The target is an HTH luxR-type domain-containing protein from Cytophagales, and the sequence used here may be just one domain of it. The site is a largely helical surface where aromatic side chains lie next to small polar ones.

Target sequence: MHTLNNLSPQEKKILQLISLGFKSKQIAEKLFISTHTVKNHKSNICIKLNFKTTAELNFYAFSNAALLQDLGGADTYLSG

The binder is a nanobody (VHH) of 124 residues, with this starting sequence: QVQLQESGGGLVQAGGSLRLSCAASGRTFSIISNGWFRQAPGKEREFVAAISRSGAYTYDADSVKGRFAISRDNAKNTVYLQMNSLKPEDTAVYYCAAGVRFYRGGELYYSIYWGQGTQVTVSS

A model of the two together, with the target as the first chain:
Amino acid sequence: MHTLNNLSPQEKKILQLISLGFKSKQIAEKLFISTHTVKNHKSNICIKLNFKTTAELNFYAFSNAALLQDLGGADTYLSG
Amino acid sequence: QVQLQESGGGLVQAGGSLRLSCAASGRTFSIISNGWFRQAPGKEREFVAAISRSGAYTYDADSVKGRFAISRDNAKNTVYLQMNSLKPEDTAVYYCAAGVRFYRGGELYYSIYWGQGTQVTVSS
């Protein structure tokens, strides 16, 4: 159970790229960082969001794709 | 509060097809997405496919792209995984998942609910 407020800007960007279907190597290329660094960010995101696996992270990213893709906008989206 | 029941697993020869079903019950109006995961012995549970509540958006893992198709029937609260061109490496326990989200008290809640799993065995 969780919100995006705990994530750093880089972590939010990585999560956004996951929601678009990119893998660690592709994310590393897009952000000009190592694949190792991307995997470390994914681990930190999992810790912050209380996921046990990157598979859960991927499913979260898909489930919340609209929210993640609007992270920089003035969107007043509410679920409920 | 959401219960998921998989069915349709079994033994199939390589190159064959199988269709998995996942029936949801309980507070199904809170579901925002459904997914399929799989876990082979000695490996981590891996993501296979996901579908949005409306059915308009799907996402498939690269390992199954073009071979597996996720779909849903909202009238039956049921999600399907059509598995074609099966390979021995697809052998695993397949788990249905539901992403559940609601907004309460200024906070967004998200949880994943899991089924009990159904075995798929692909023989060569």

All structures and all verdicts on binding here come from computation, and none from experiment. Residues are numbered sequentially along each chain, without an antibody numbering scheme.

In the starting model, CDR1 residue S33 lies against target F59, F62 and S63 and hydrogen-bonds to S63, which binder I32 also touches. In CDR2, A50 meets target F59 and F62, and binder Y59 rests on target F62. In CDR3, Y110 packs against target F51, Y60 and S63 and hydrogen-bonds to S63, while R101 hydrogen-bonds to target N64. The same loop places A97 and I112 on target F59, and Y109 on target M1. Framework residues F37, F47 and W114 together cover target A55, E56 and F59. Each variant is made from the running best and compared with it, beginning with this design.

The variant S33D/S52Y/G99A ranks far lower than the starting design. It cannot be placed reliably on the target, so its contacts are unknown. Before mutation, binder S33 sits against target F59, F62 and S63, while binder S52 and G99 just graze F62 and F59, respectively. A charge next to aromatic rings and extra bulk at two small positions could each be costly, but their effects cannot be separated here.

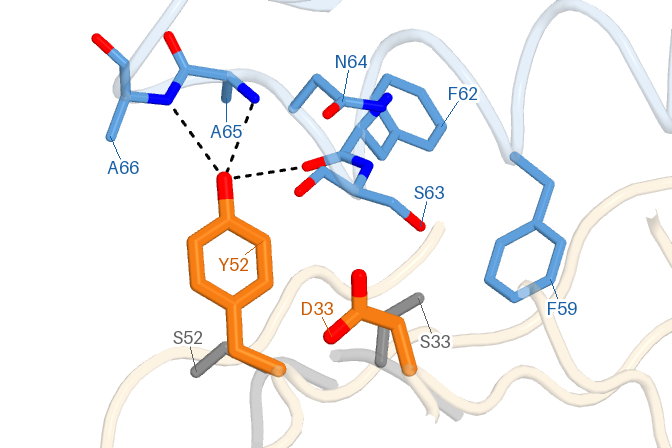
S33D and S52Y near target F59, F62 and S63, with old side chains in gray, new ones in orange and target residues in blue. Dashes in these pictures mark polar contacts in a single prediction; the text follows the consensus of the predictions, so the two can differ.

With Y103W, predicted binding is essentially unchanged. Neither tyrosine nor tryptophan at this CDR3 position keeps a lasting contact with the target, so the larger ring apparently has nothing to cover. Binder I112 picks up packing against target F51 without a clear benefit, and the mutation is not kept.

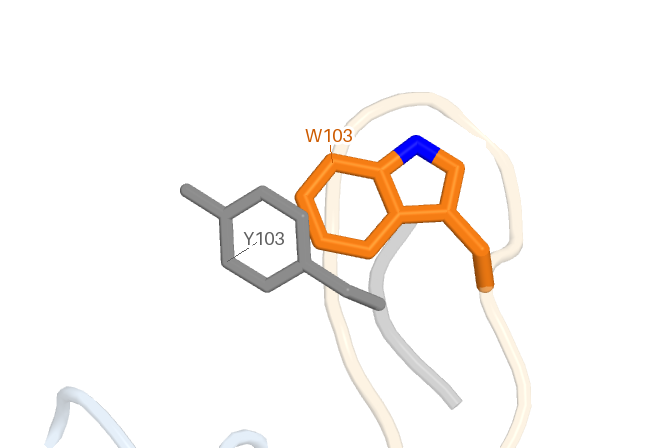
Y103W, with the old binder laid onto the new pose and no target residue near enough to draw.

Y59T/F102Q/Y103H ranks about level with the running best. Threonine at binder position 59 still packs against target F62, suggesting that this contact does not need a ring. CDR3 positions 102 and 103 have no stable hold on the target before or after. Binder I32 and R101 now reach target L67, while R101 gives up its hydrogen bond to target N64, changes that may offset each other. The starting design stays.

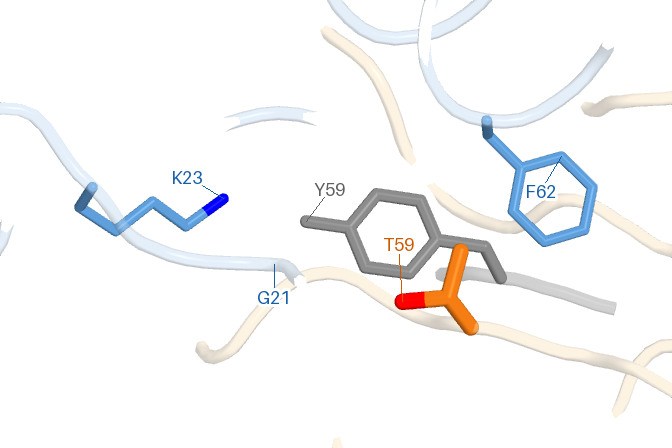
Y59T with target G21, K23 and F62.

Y103H alone leaves the modelled interface much as it was and is not adopted. Histidine, like the tyrosine it replaces, forms no persistent contact. Rings of quite different size and polarity are therefore tolerated at binder position 103, as expected of a side chain outside the interface.

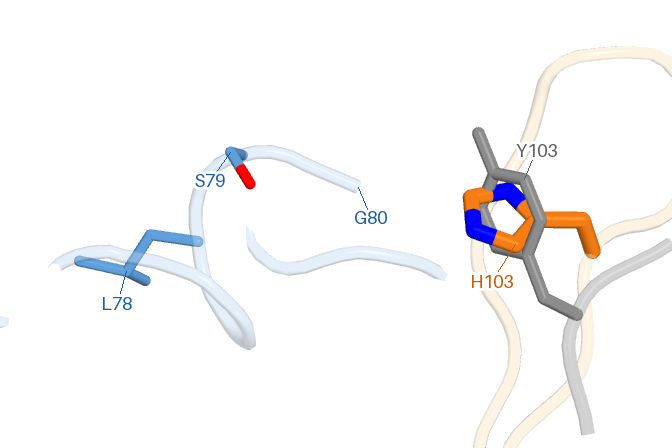
Y103H with target L78, S79 and G80.

Predicted binding is reduced by Y57N/A98F/R101Y. Binder positions 57 and 98 remain at the fringe of target F62 and F59, respectively. The new Y101 preserves the arginine's hydrogen bond to target N64 and also packs against target M1, while binder Y109 shifts from M1 to target H2. These contacts do not clearly explain the decline, and no single mutation can be blamed.

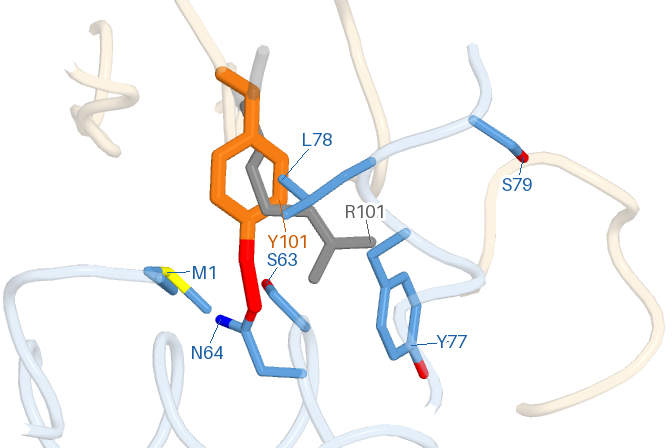
R101Y with target M1, S63, N64 and Y77.

With G99R, the modelled interface deteriorates. The CDR3 glycine only brushes target F59, whereas arginine packs against target F59, Y60 and S63 and hydrogen-bonds to N64. Binder S52 also gains packing with target A66, and binder S54 forms hydrogen bonds to target D70. Established contacts disappear, however: binder I32 leaves target S63, S33 leaves target F59, and R101 loses its bond to target N64. The added side chain seems to make room for itself at its neighbours' expense, so new contacts need not mean a better fit.

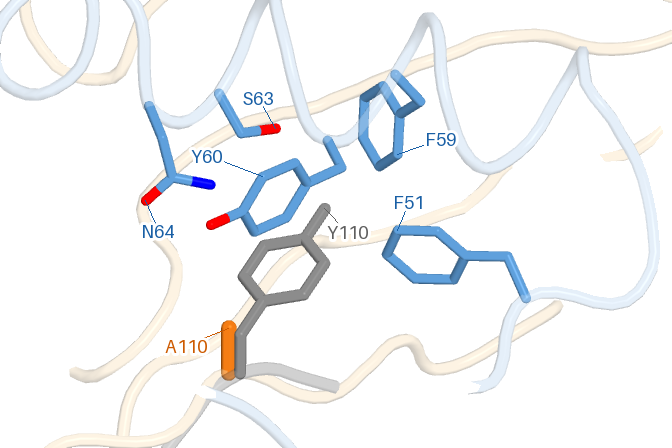
G99R with target F59, Y60, S63 and N64.

G35E/I51L/Y110A, which comes before G99R in the series and is likewise made from the starting design, ranks far lower. No dependable binding geometry emerges. Alanine removes the ring that binder Y110 lays against target F51, Y60 and S63, along with its hydrogen bond. G35E introduces a charge where glycine skims target F59, and I51L reshapes a residue at the margin of target F62. Lost packing and a poorly placed charge are both plausible causes.

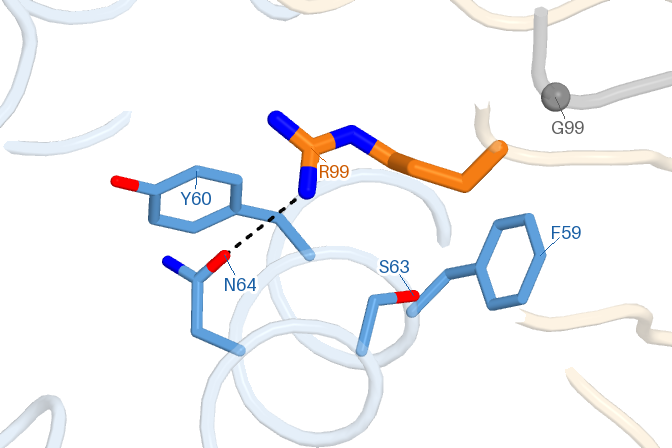
G99R beside target F59, Y60, S63 and N64.

Y57S improves the modelled interface and becomes the running best. The CDR2 tyrosine makes only glancing contact with target F62, but serine packs against it. A likely reading is that the short side chain lets this part of the loop settle closer to the target's ring. Removing bulk can create a contact.

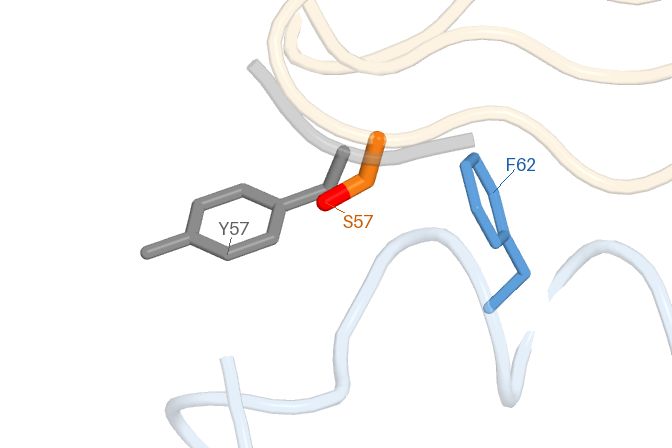
Y57S with target F62.

I32V/A50L/Y110W ranks about the same as the new running best and is not kept. Binder V32 lacks the isoleucine's contact with target S63, while L50 retains target F59 and F62 and adds S63. Binder W110 has no hydrogen bond to S63, but keeps the tyrosine's packing partners and extends to target F59 and N64. Elsewhere, binder F47 gains target F62, S57 loses it, and S33 loses target F59. Larger hydrophobic residues at positions 50 and 110 appear tolerable in this combination, though gains may be masking losses.

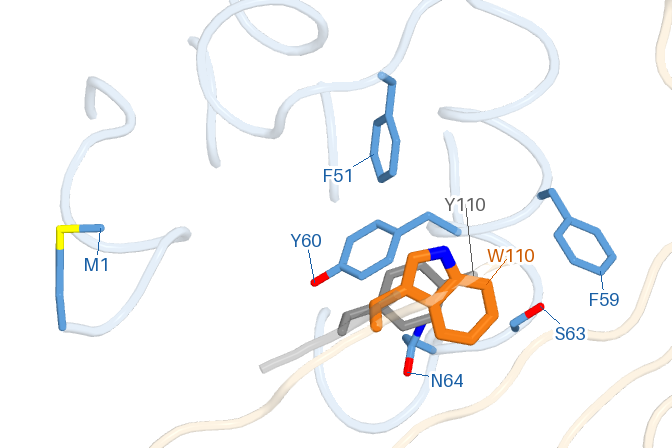
Y110W with target F51, F59, Y60, S63 and N64.

T58R/A97L/Y110N sharply reduces predicted binding. Binder N110 touches only target Y60, giving up the tyrosine's packing on F51 and S63 and its hydrogen bond. Binder position 58 stays marginal to target F62, and position 97 still meets target F59. Binder R101 trades its bond to target N64 for packing on L67, while S33 loses target F59 and F47 loses target A55. A short amide is probably a poor substitute for a ring at position 110, although the other mutations may contribute.

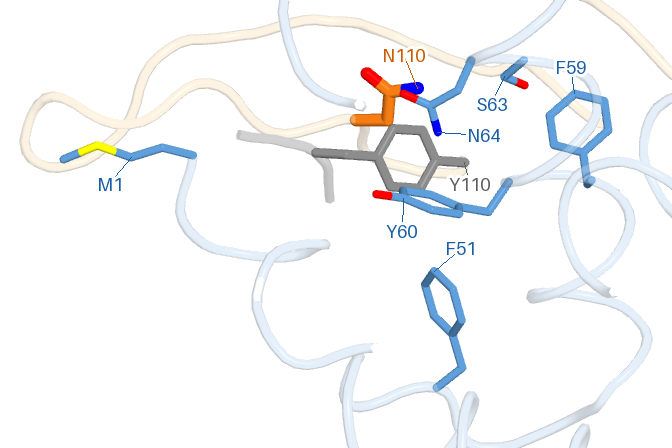
Y110N with target F51, F59, Y60 and S63.

G99N ranks far below the running best. Asparagine packs against target F59 and S63 and hydrogen-bonds to S63, where glycine scarcely reaches the target. Yet binder S33, F47 and S57 lose their packing on target F59, A55 and F62, respectively. As with arginine, a local gain comes with losses elsewhere. Glycine may be valuable here for the space it leaves or the backbone shape it permits.

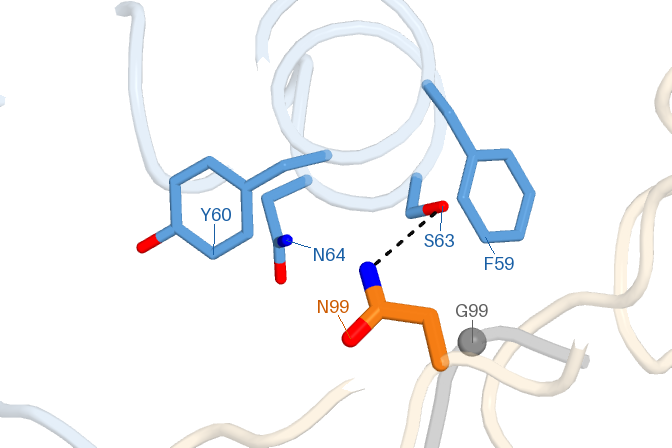
G99N with target F59, Y60, S63 and N64.

With A50K, the modelled interface deteriorates severely. Alanine touches both target F59 and F62, but lysine keeps only F62. Binder S33 also stops packing against target S63, and S57 against target F62. Because leucine is tolerated here in combination, size alone may not be the trouble. The likelier cost is a charged group held against a hydrophobic surface, away from water.

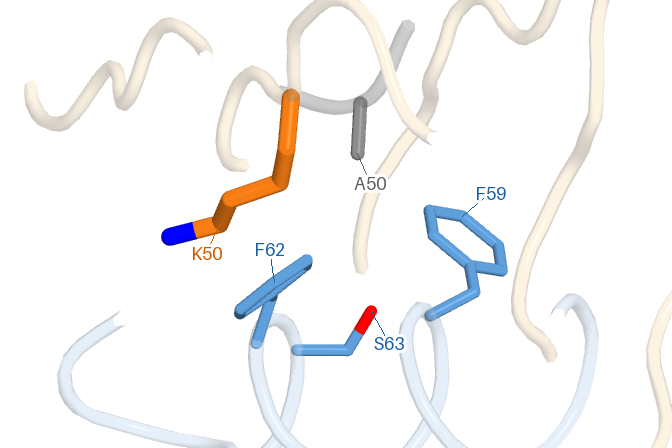
A50K with target F59, F62 and S63.

S57I reduces predicted binding. The serine's packing against target F62 is lost, and isoleucine finds no lasting contact in its place. A hydrophobic residue might seem a natural partner for phenylalanine, but both isoleucine and tyrosine fare worse than serine, which suggests that small size matters more at binder position 57.

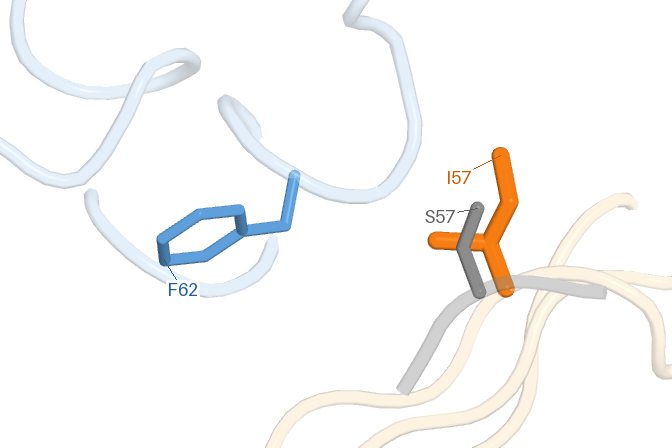
S57I with target F62.

N34G ranks lower than the running best. This CDR1 position hardly touches target F59 with either residue, and the changes appear next door. Binder I32 loses target S63, and S33 loses both its packing on target F59 and its hydrogen bond to S63. A new contact between binder F47 and target F62 does not make up for them. The asparagine may support the loop in a way that flexible glycine cannot.

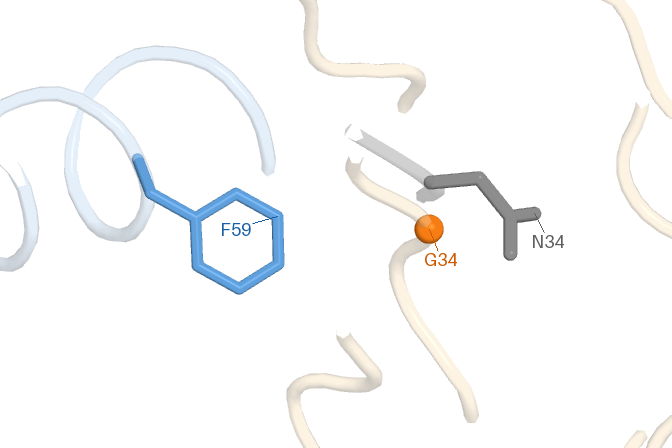
N34G with target F59.

Predicted binding is improved by Y110F, which joins Y57S in the running best. Removing the hydroxyl eliminates the hydrogen bond to target S63, but the ring keeps its packing on target F51, Y60 and S63 and adds F59. This patch appears to reward an aromatic surface more than a polar bond, which has to repay the cost of shedding water. That reading also fits the tolerated variant containing W110 and the much lower ranks of those containing A110 or N110.

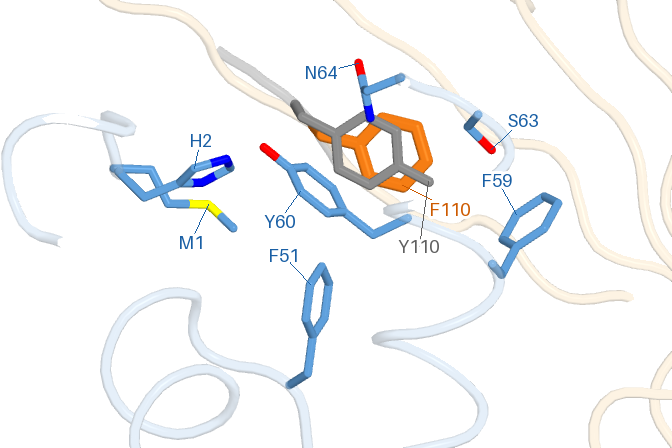
Y110F with target F51, F59, Y60 and S63.

Y109H leaves predicted binding about the same and is not kept at this point. Histidine only grazes target M1, against which the CDR3 tyrosine packs. At target K23, a salt bridge from binder D62 in the running best gives way to a hydrogen bond from binder Y59. The packing on M1 seems to contribute little.

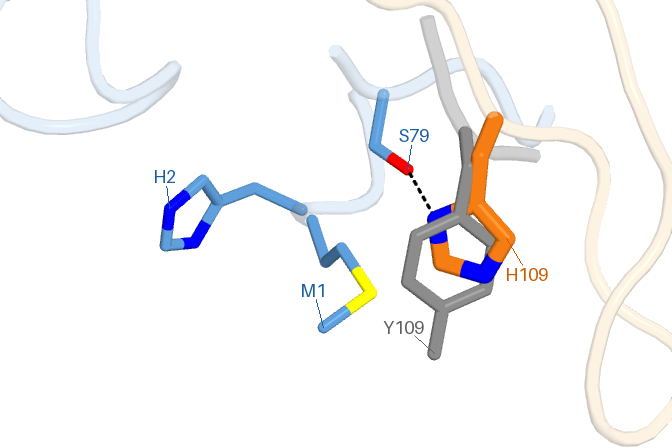
Y109H with target M1, H2 and S79.

S52A makes no clear difference to the ranking, so the running best stands. Serine and alanine both lie at the edge of contact with target F62, and the only gain is packing between binder F37 and target E56. The hydroxyl at binder position 52 appears dispensable.

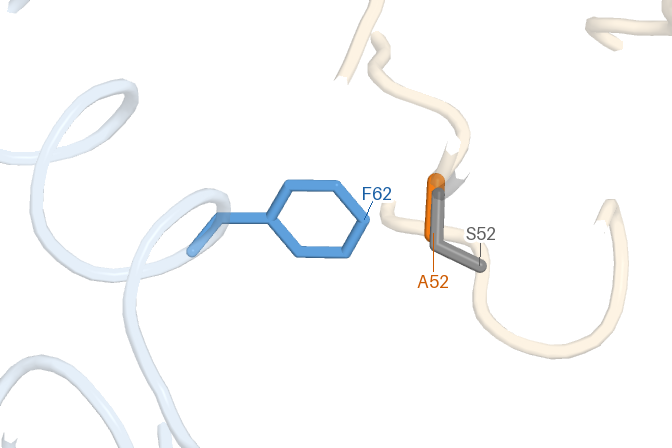
S52A with target F62.

With F29S/S52T/Y109H, the modelled interface improves, and all three mutations enter the running best. Binder T52 packs against target F62, which serine only approaches. CDR1 position 29 has no stable contact before or after, and binder H109 lacks the tyrosine's contact with target M1. Since Y109H alone is neutral, threonine's extra methyl group is an attractive explanation. S52T is not tested alone, however, so an indirect effect of F29S or of the combination remains possible.

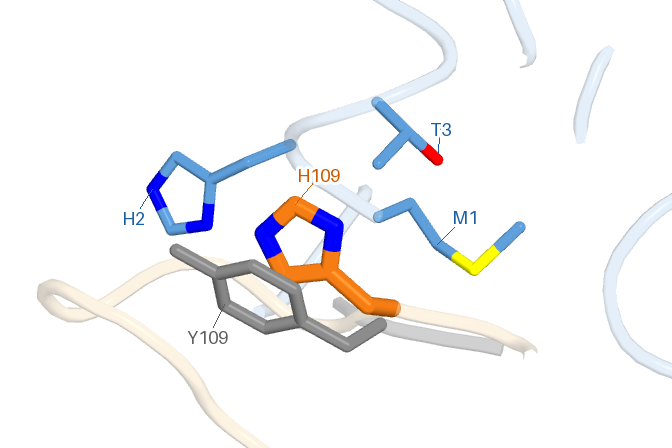
Y109H with target M1, H2 and T3.

N34R/Y59E/A97Y ranks far lower and yields no trustworthy arrangement on the target. In the running best, binder Y59 packs against target F62, while N34 and A97 only skim target F59. The variant puts a negative charge at the first position and large side chains at the other two. Crowding or charge near the target's rings could account for the result, but there are no reliable new contacts to check.

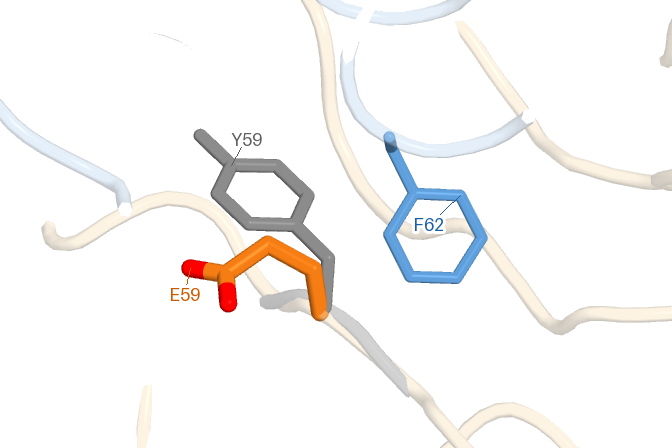
Y59E with target F62, the variant laid onto the earlier design's pose.

The best design overall carries F29S/S52T/Y57S/Y109H/Y110F. It ranks far higher than the starting design, and its interface is predicted with confidence.

Final sequence: QVQLQESGGGLVQAGGSLRLSCAASGRTSSIISNGWFRQAPGKEREFVAAITRSGASTYDADSVKGRFAISRDNAKNTVYLQMNSLKPEDTAVYYCAAGVRFYRGGELHFSIYWGQGTQVTVSS

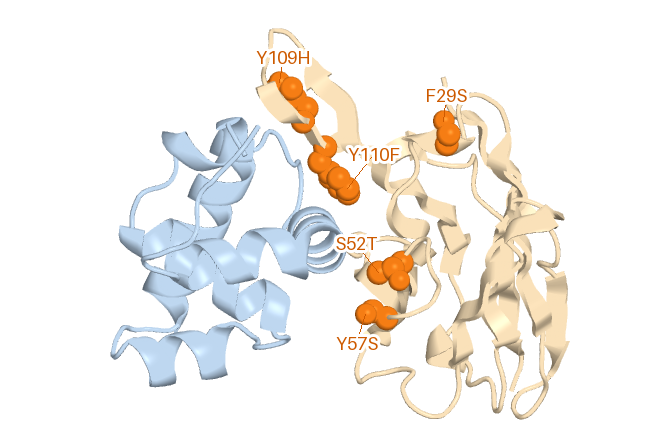
The whole final complex, with the target in pale blue, the binder in pale orange and side chains that differ from the start as orange spheres.

The predictions favor a binder that fits closely around target F59 and F62 and covers the neighbouring F51, Y60 and S63. Binder position 110 is best served by an aromatic ring, with phenylalanine preferred to tyrosine. Around target F62, the favored design uses compact, uncharged CDR2 residues, A50, T52 and S57, alongside Y59, with more direct evidence for S57 than for T52. Binder S33 and R101 supply hydrogen bonds to target S63 and N64, and binder D62 pairs with target K23. Hydrophobic packing from binder I32, F37, F47, I112 and W114 completes the modelled interface, although these are not tested individually.

The predictions also favor keeping binder G99 and N34, which touch little but seem to preserve other contacts, while position 103 tolerates various rings. They argue against lysine at position 50, bulk at 57, an added side chain at 99 and, less directly, losing the ring at 110 or adding charge beside the target's phenylalanines. A new contact is not enough to improve predicted binding when it displaces the packing already in place.